# Mutating a nanobody against a spider Ig-like domain

The binder in this study, a 123-residue nanobody, covered a patch of β-strands and neighbouring loops on an Ig-like domain-containing protein from Araneoidea. That surface mixed glutamates and small polar side chains with an exposed methionine.

Target sequence: MRRNVPQLVLRLGSKLRHFRIQEGNDVYMECDIRANPWVTEIGWMFEGRELHTNVSAGLIISNQSLVLQRVQRTNRGHYTCSASNTEGMGESKPLYLSIQCKYIFVPISASVLHPLIF

Starting nanobody: QVQLQESGGGLVQAGGSLRLTCALSERISKYYALGWFRQPPGKEREFVASLGRFSGNTHYTDSVKGRFTISRDNAENTLYLQMNSLKTEDTAVYYCAALKNYLRTSPEDVDYWGQGTQVTVSS

This is the structural model for those sequences.
């Protein structure tokens, strides 16, 4: 089999591909990697910045998977996965994570909007 | 133009410490693993230490383990080599390097070199 730099495709988990993601949902992504020889490093990026596991923020990286727990609107944006082997580095195309904000308007007065988590 | 630039070399007594700095272009800092090589007087360039692109993965030549520490500052696009317990055998020109992978330790595998900085360790 021919030696190559890693080739990567970043995808939402299969159950999430046809689902509107709302604030408070859990999201997972999978990084599909083809490489020969196999990769020695895998990395994740959000809006050009490196991601690392941060359990208090609901961010969990494990092998080729990324989990975002209880997503918020600040998690909207472009994600990539990258990997390297002894031949070099590859990077996925960006995946845009769209997150829908929930509002329930409570009629208090005409001048006030009172959003509720729903 | 200049993609890697070393500084911090100088004269130091044996047992002393020195920290080398390598300024990186944004492209080098983002897309490459990084390393330090050295060329002792009259010898070929040799591997010293490397740092993986994504995590804290490091690799060191045996003669510097426990004495040298490679690290980086992503916000400043800067690579460091902290050298402690220096020996006269550490005298060399030190080069920072861009690598395809931190396990690529041959000089022939280096994609980009810095200009080098002299470290001289006197007894």
């Amino acid at each position: 089999m021919r030696r190559n730099v890693p080739q990567l495709v970043l995808r939402l988990g299969s159950k999430l591909r046809h689902f509107r993601i709302q604030e408070g949902n859990d999201v997972y992504m999978e990084c599909d990697i083809r490489a020969n020889p196999w990769v020695t490093e895998i990395g994740w990026m959000f809006e050009g910045r490196e991601l690392h596991t941060n359990v208090s923020a609901g961010l969990i990286i494990s092998n080729q998977s990324l989990v975002l727990q209880r997503v918020q609107r600040t998690n909207r944006g472009h994600y990539t996965c990258s990997a390297s082997n002894t031949e070099g580095m590859g990077e996925s195309k960006p995946l845009y994570l769209s997150i829908q904000c929930k509002y329930i308007f409570v009629p208090i007065s005409a001048s006030v909007l009172h959003p509720l988590i729903f | 133009q200049v993609q890697l630039q070393e500084s911090g070399g100088g004269l130091v007594q044996a047992g002393g410490s020195l920290r080398l700095t390598c300024a990186l272009s944004e492209r080098i800092s983002k897309y490459y693993a990084l390393g330090w090589f050295r060329q002792p007087p009259g010898k070929e360039r040799e591997f010293v230490a490397s740092l993986g692109r994504f995590s804290g993965n490091t690799h060191y030549t045996d003669s510097v383990k426990g004495r040298f520490t490679i690290s980086r500052d992503n916000a400043e696009n800067t690579l460091y080599l902290q050298m402690n317990s220096l020996k006269t055998e550490d005298t060399a020109v030190y080069y920072c390097a861009a690598l395809k992978n931190y396990l690529r330790t041959s000089p022939e595998d280096v994609d980009y070199w810095g200009q080098g900085t002299q470290v001289t360790v006197s007894s």

All structures and binding outcomes described here were computed, not measured. Residues are numbered sequentially along each chain, rather than by an antibody scheme. Every mutation was made in the nanobody, and each mutant was compared with the baseline, the best design up to that point.

## 1. N57R

Asn57, in the binding loop CDR2, only grazed target Thr40. The N57R mutant was predicted to outperform the starting design in binding. Arg57 formed a hydrogen bond to the backbone of Thr40, probably because the longer side chain could reach an acceptor that asparagine could not. This mutant became the baseline.

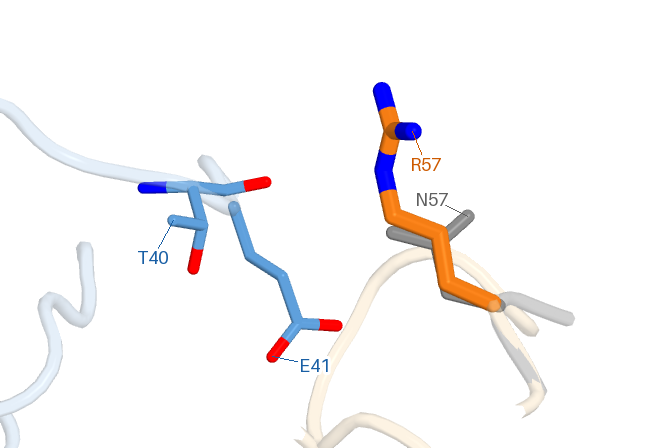
N57R beside target Thr40 and Glu41, with the old side chain gray, the new one orange and target residues blue. Here and below, any dashes link polar atoms that lie close in one sampled model; some don't hold up in repeat predictions, and the text doesn't count them.

## 2. Y102L

Tyr102, in CDR3, packed against target Glu41. Y102L was a large loss for predicted binding, and was discarded. The mutant had no reliable bound arrangement from which to read new contacts. A flat aromatic ring may have covered the glutamate side chain in a way that branched leucine could not.

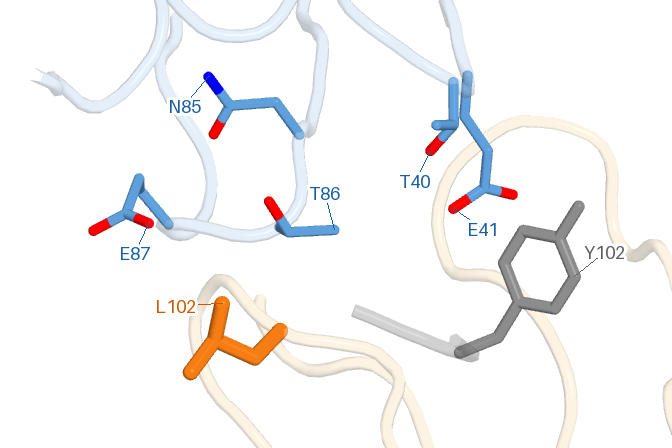
Y102L overlaid on the baseline pose, with target Thr40, Glu41 and Asn85 to Glu87.

## 3. S55Y and L103Y

Ser55, in CDR2, lay against target Glu41 and hydrogen-bonded to it through both backbone and side chain. Leu103, in CDR3, brushed target Thr40. With tyrosine at both positions, the modelled interaction suffered badly, and neither mutation was kept. No convincing complex emerged. A bulky ring may have disrupted the close fit of Ser55, but either mutation could have been responsible.

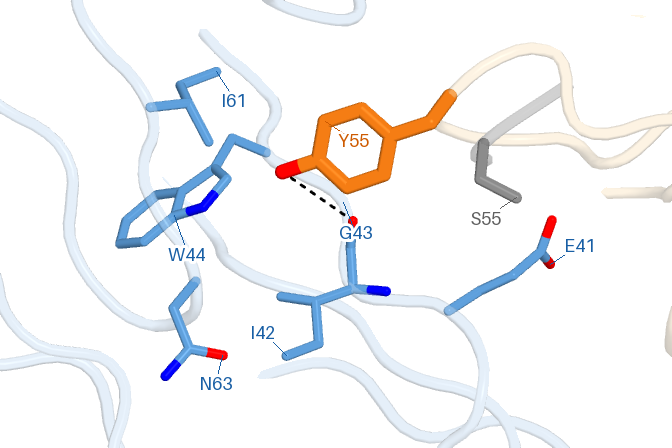
S55Y with target Glu41 to Trp44, Ile61 and Asn63.

## 4. Y102R

Here Tyr102, which rested on target Glu41, became arginine. The mutant's predicted binding fell far below the baseline's, and tyrosine stayed. Although arginine could in principle pair with glutamate, no dependable pose was found. Together with Y102L, this suggested that the ring's shape mattered more than hydrophobicity or opposite charge alone.

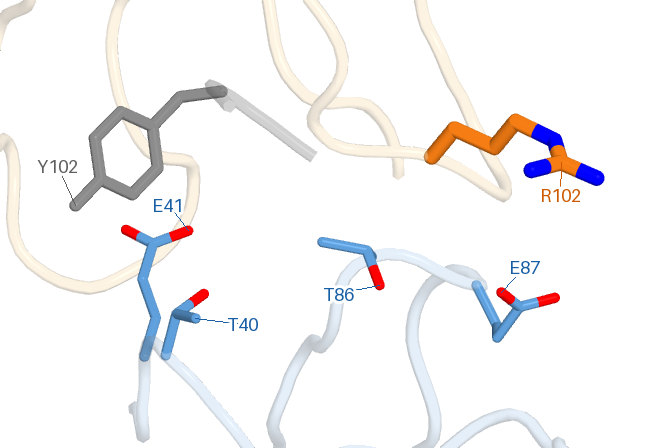
Y102R overlaid on the baseline pose, with target Thr40, Glu41, Thr86 and Glu87.

## 5. N101D

Asn101, in CDR3, hydrogen-bonded to target Thr40 and the backbone of Asn85, and packed against Asn85 and Thr86. N101D was a severe loss for computed binding and was set aside. Its placement on the target was uncertain. Aspartate keeps asparagine's shape but exchanges a hydrogen-bond donor for a negative charge, probably a poor trade on this acidic surface.

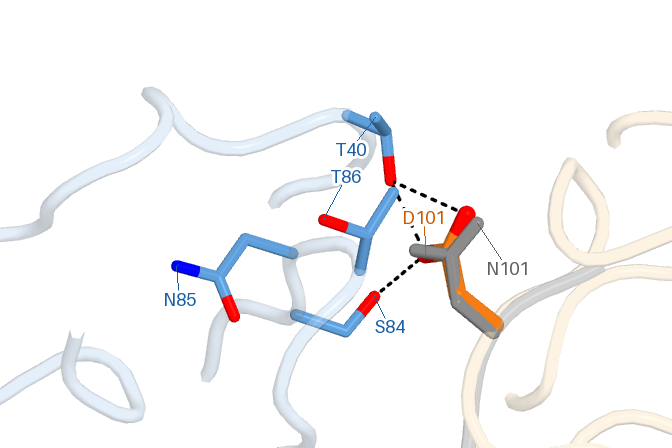
N101D among target Thr40, Ser84, Asn85 and Thr86.

## 6. N101T

Asn101, the link between target Thr40 and the Asn85–Thr86 segment, was next replaced by threonine. The predicted interaction suffered greatly, leaving the baseline unchanged. No trustworthy complex was obtained. Threonine is neutral and polar, but its short, branched side chain probably could not reproduce the amide's hydrogen bonds.

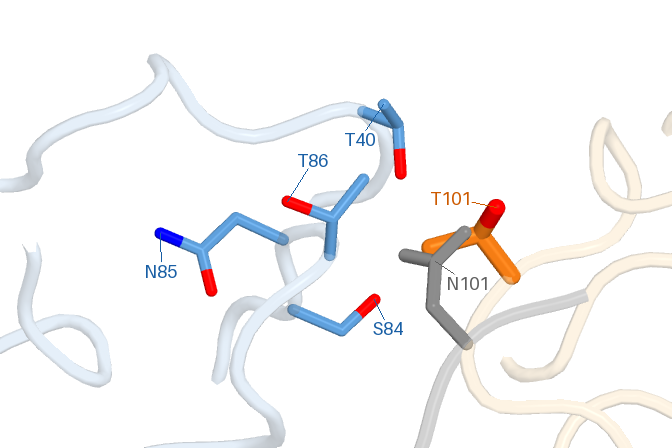
N101T with target Thr40 and Ser84 to Thr86.

## 7. R53H and F54N

In CDR2, Arg53 formed a salt bridge with target Glu50 and touched Met89. Phe54 packed across target Glu41, Ile42, Gly43, Ser82, Ala83 and Met89, and both residues made backbone hydrogen bonds to Glu41. The double mutant was predicted to underperform the baseline by a wide margin and was dropped.

Its binding mode was unresolved. Histidine is shorter than arginine and usually uncharged, while asparagine offers little nonpolar surface. Both the salt bridge and the packing could therefore have been lost, and their contributions could not be separated.

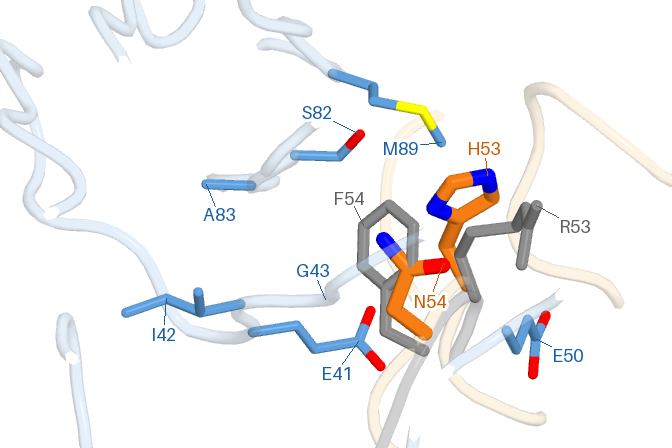
R53H and F54N overlaid on the baseline pose, with target Glu41 to Gly43, Glu50, Ser82, Ala83 and Met89.

## 8. K100N

Lys100, in CDR3, lay against target Glu87. K100N was a major loss for predicted binding, so lysine was retained. The mutant did not dock convincingly. Asparagine lacks both the long aliphatic stem and the positive charge of lysine, either of which may have suited this acidic loop.

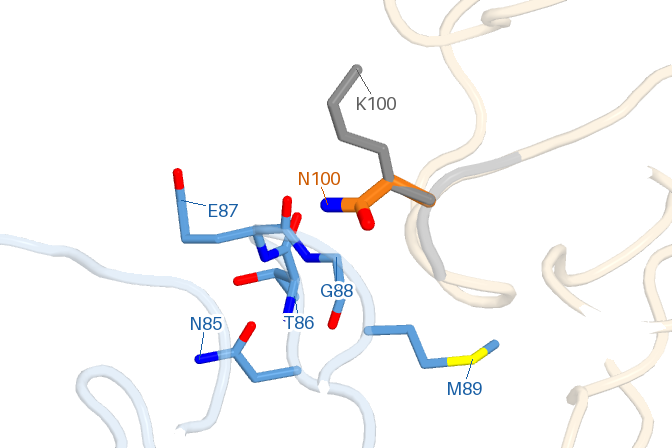
K100N overlaid on the baseline pose, with target Asn85 to Met89.

## 9. G52R

Gly52, in CDR2, made only glancing contact with target Glu41. With arginine there, the computed interaction suffered heavily, and the mutation was rejected. No well-defined complex formed in the model. The light contact need not have meant spare room: a large side chain may have crowded the interface or distorted the loop.

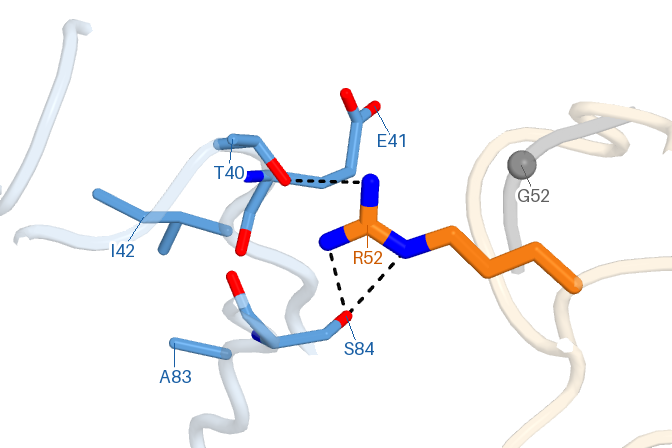
G52R near target Thr40 to Ile42, Ala83 and Ser84.

## 10. G52Y

The same glycine, at the edge of target Glu41, was changed to tyrosine. This mutant was expected to bind far less well than the baseline and was not kept. Its pose was also unreliable. That charged and aromatic replacements fared alike pointed to size, or to a backbone shape that needed glycine.

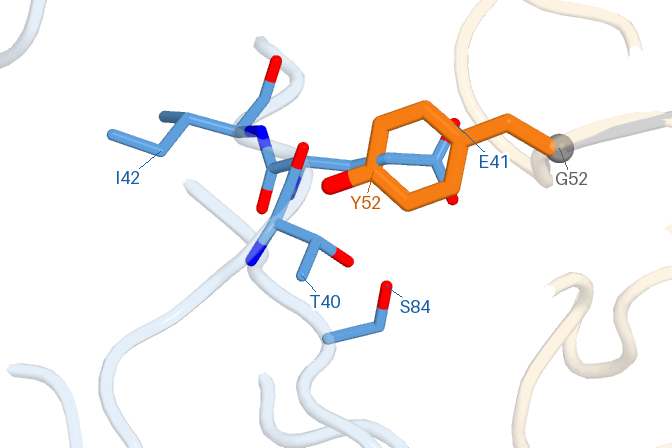
G52Y overlaid on the baseline pose, with target Thr40 to Ile42 and Ser84.

## 11. R104Y

Arg104, in CDR3, packed against target Thr86, hydrogen-bonded to its backbone and formed a salt bridge with Glu87. It also lay near the like charge of target Arg3. R104Y was a large loss for modelled binding, and the baseline stood. No credible pose was found. Tyrosine gave up the salt bridge and introduced a rigid ring that may have fitted poorly against the loop.

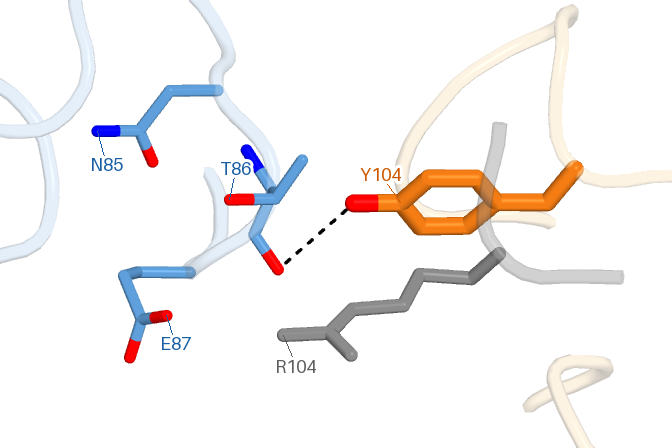
R104Y beside target Asn85, Thr86 and Glu87.

## 12. N101Q

Asn101, with its hydrogen bonds to target Thr40 and Asn85, was lengthened to glutamine. The predicted interaction suffered sharply, and asparagine remained. The mutant's position on the target was ill-defined. Glutamine preserves the amide but adds a methylene, so the three replacements together implied that this site needed both the chemistry and the length of asparagine.

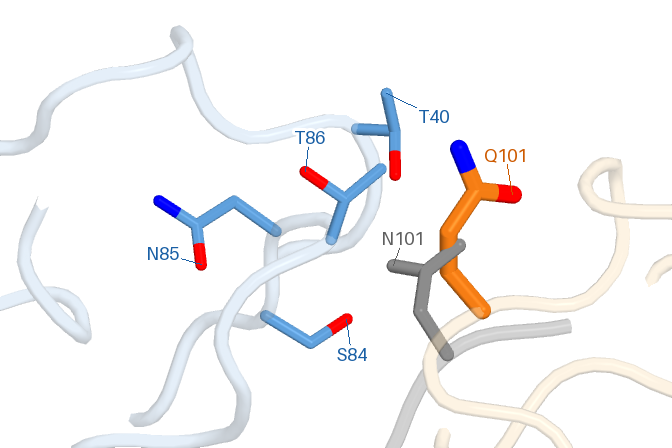
N101Q among target Thr40, Ser84, Asn85 and Thr86.

## 13. K30R and R104V

Lys30, in CDR1, just reached target Met89, while Arg104 engaged target Thr86 and Glu87 and sat near Arg3. The double mutant's predicted binding surpassed the baseline's, and both mutations were carried forward.

Arg30 formed a salt bridge with target Glu91. Val104 kept only a light touch on Thr86. Elsewhere, nanobody Asn74 lost a hydrogen bond to target Glu50, and Asn101 lost its bond to the Asn85 backbone. The new salt bridge or relief of repulsion from Arg3 may have outweighed these losses, but neither mutation was tested alone. Arg104 was evidently replaceable in this setting, which suggested that bulk had contributed to the R104Y result.

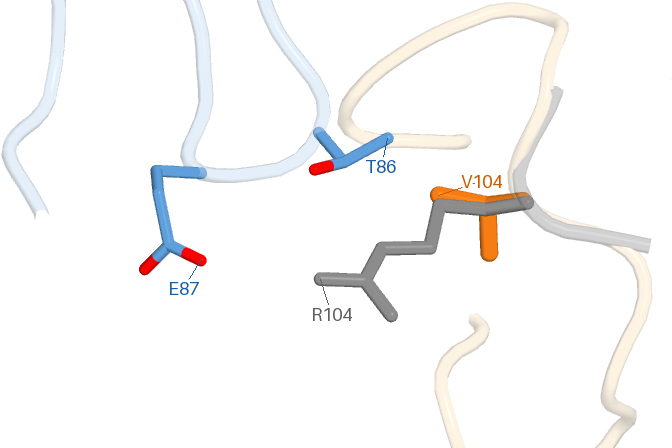
R104V beside target Thr86 and Glu87.

## 14. F54L

In the new baseline, Phe54 packed against target Glu41, Ile42, Gly43, Ser82 and Met89, with a backbone hydrogen bond to Glu41. F54L was roughly binding-neutral in the prediction, so phenylalanine stayed.

Leu54 kept the backbone bond and the packing on Glu41, Ser82 and Met89, and exchanged Ile42 and Gly43 for Ala83. The salt bridge between nanobody Arg30 and target Glu91 also disappeared. A sizeable hydrophobic side chain thus seemed sufficient here, even without an aromatic ring.

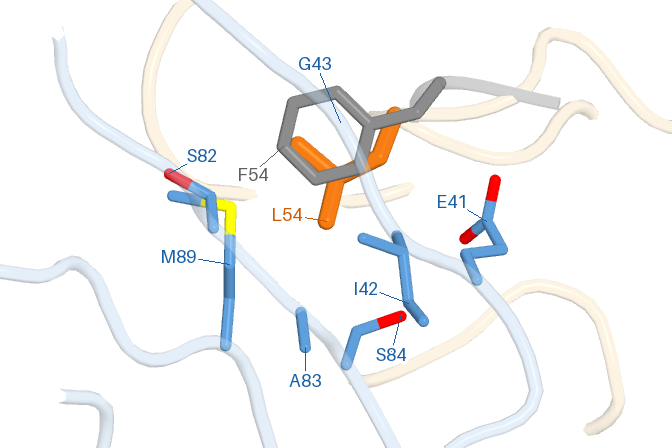
F54L with target Glu41 to Gly43, Ser82 to Ser84 and Met89.

## 15. P107V

Pro107, in CDR3, had no persistent contact with the target. The predicted interaction benefited from P107V, and the mutant became the baseline. Val107 made no lasting contact either, so the contacts did not explain the gain. Removing proline's backbone constraint may have let the loop settle differently.

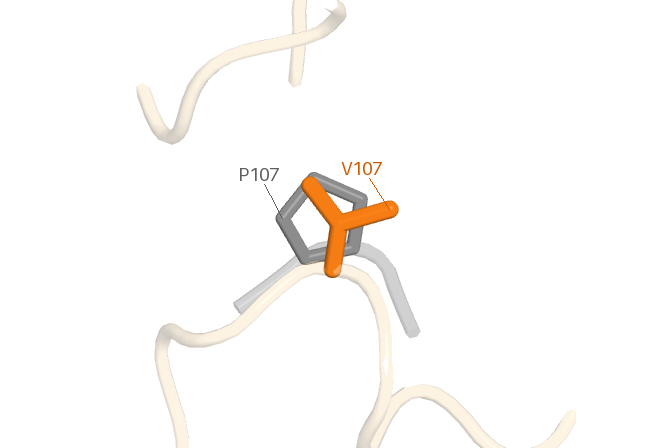
P107V, with no target residue close enough to be drawn.

## The best design and what the target favored

The best design combined K30R, N57R, R104V and P107V. It was predicted to bind far better than the starting nanobody, with a confidently modelled interface.

Final nanobody: QVQLQESGGGLVQAGGSLRLTCALSERISRYYALGWFRQPPGKEREFVASLGRFSGRTHYTDSVKGRFTISRDNAENTLYLQMNSLKTEDTAVYYCAALKNYLVTSVEDVDYWGQGTQVTVSS

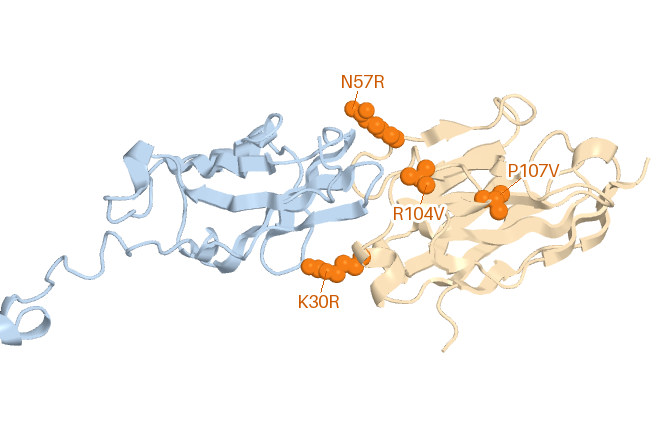
The final complex, with the target pale blue, the nanobody pale orange and the mutated side chains as orange spheres.

The predictions favored a binder centred on target Glu41. Nanobody Arg53, Phe54 and Ser55 held it through backbone hydrogen bonds, and Tyr102 packed against it. Position 102 preferred its aromatic ring, whereas position 54 accepted phenylalanine or leucine on the patch reaching to target Met89, which nanobody Tyr31 also covered. Position 101 favored asparagine, which in the final model hydrogen-bonded to target Thr40 and Ser84.

Around this core, long basic side chains suited the target's glutamates: Arg53 at Glu50, Lys100 at Glu87 and Arg30 at Glu91. Arginine was also favored at 57, although its hydrogen bond was not among the final contacts. Compact valine served at 104 alongside Arg30, and was preferred to proline at 107, away from the target.

The predictions argued against large side chains at 52, tyrosine at 104, shortening Lys100, and changing the length or chemistry of Asn101. They also disfavored the pairs S55Y with L103Y and R53H with F54N. Positive charge alone was no guide, since arginine near Glu41 fared poorly at both 52 and 102, where fit appeared to matter more.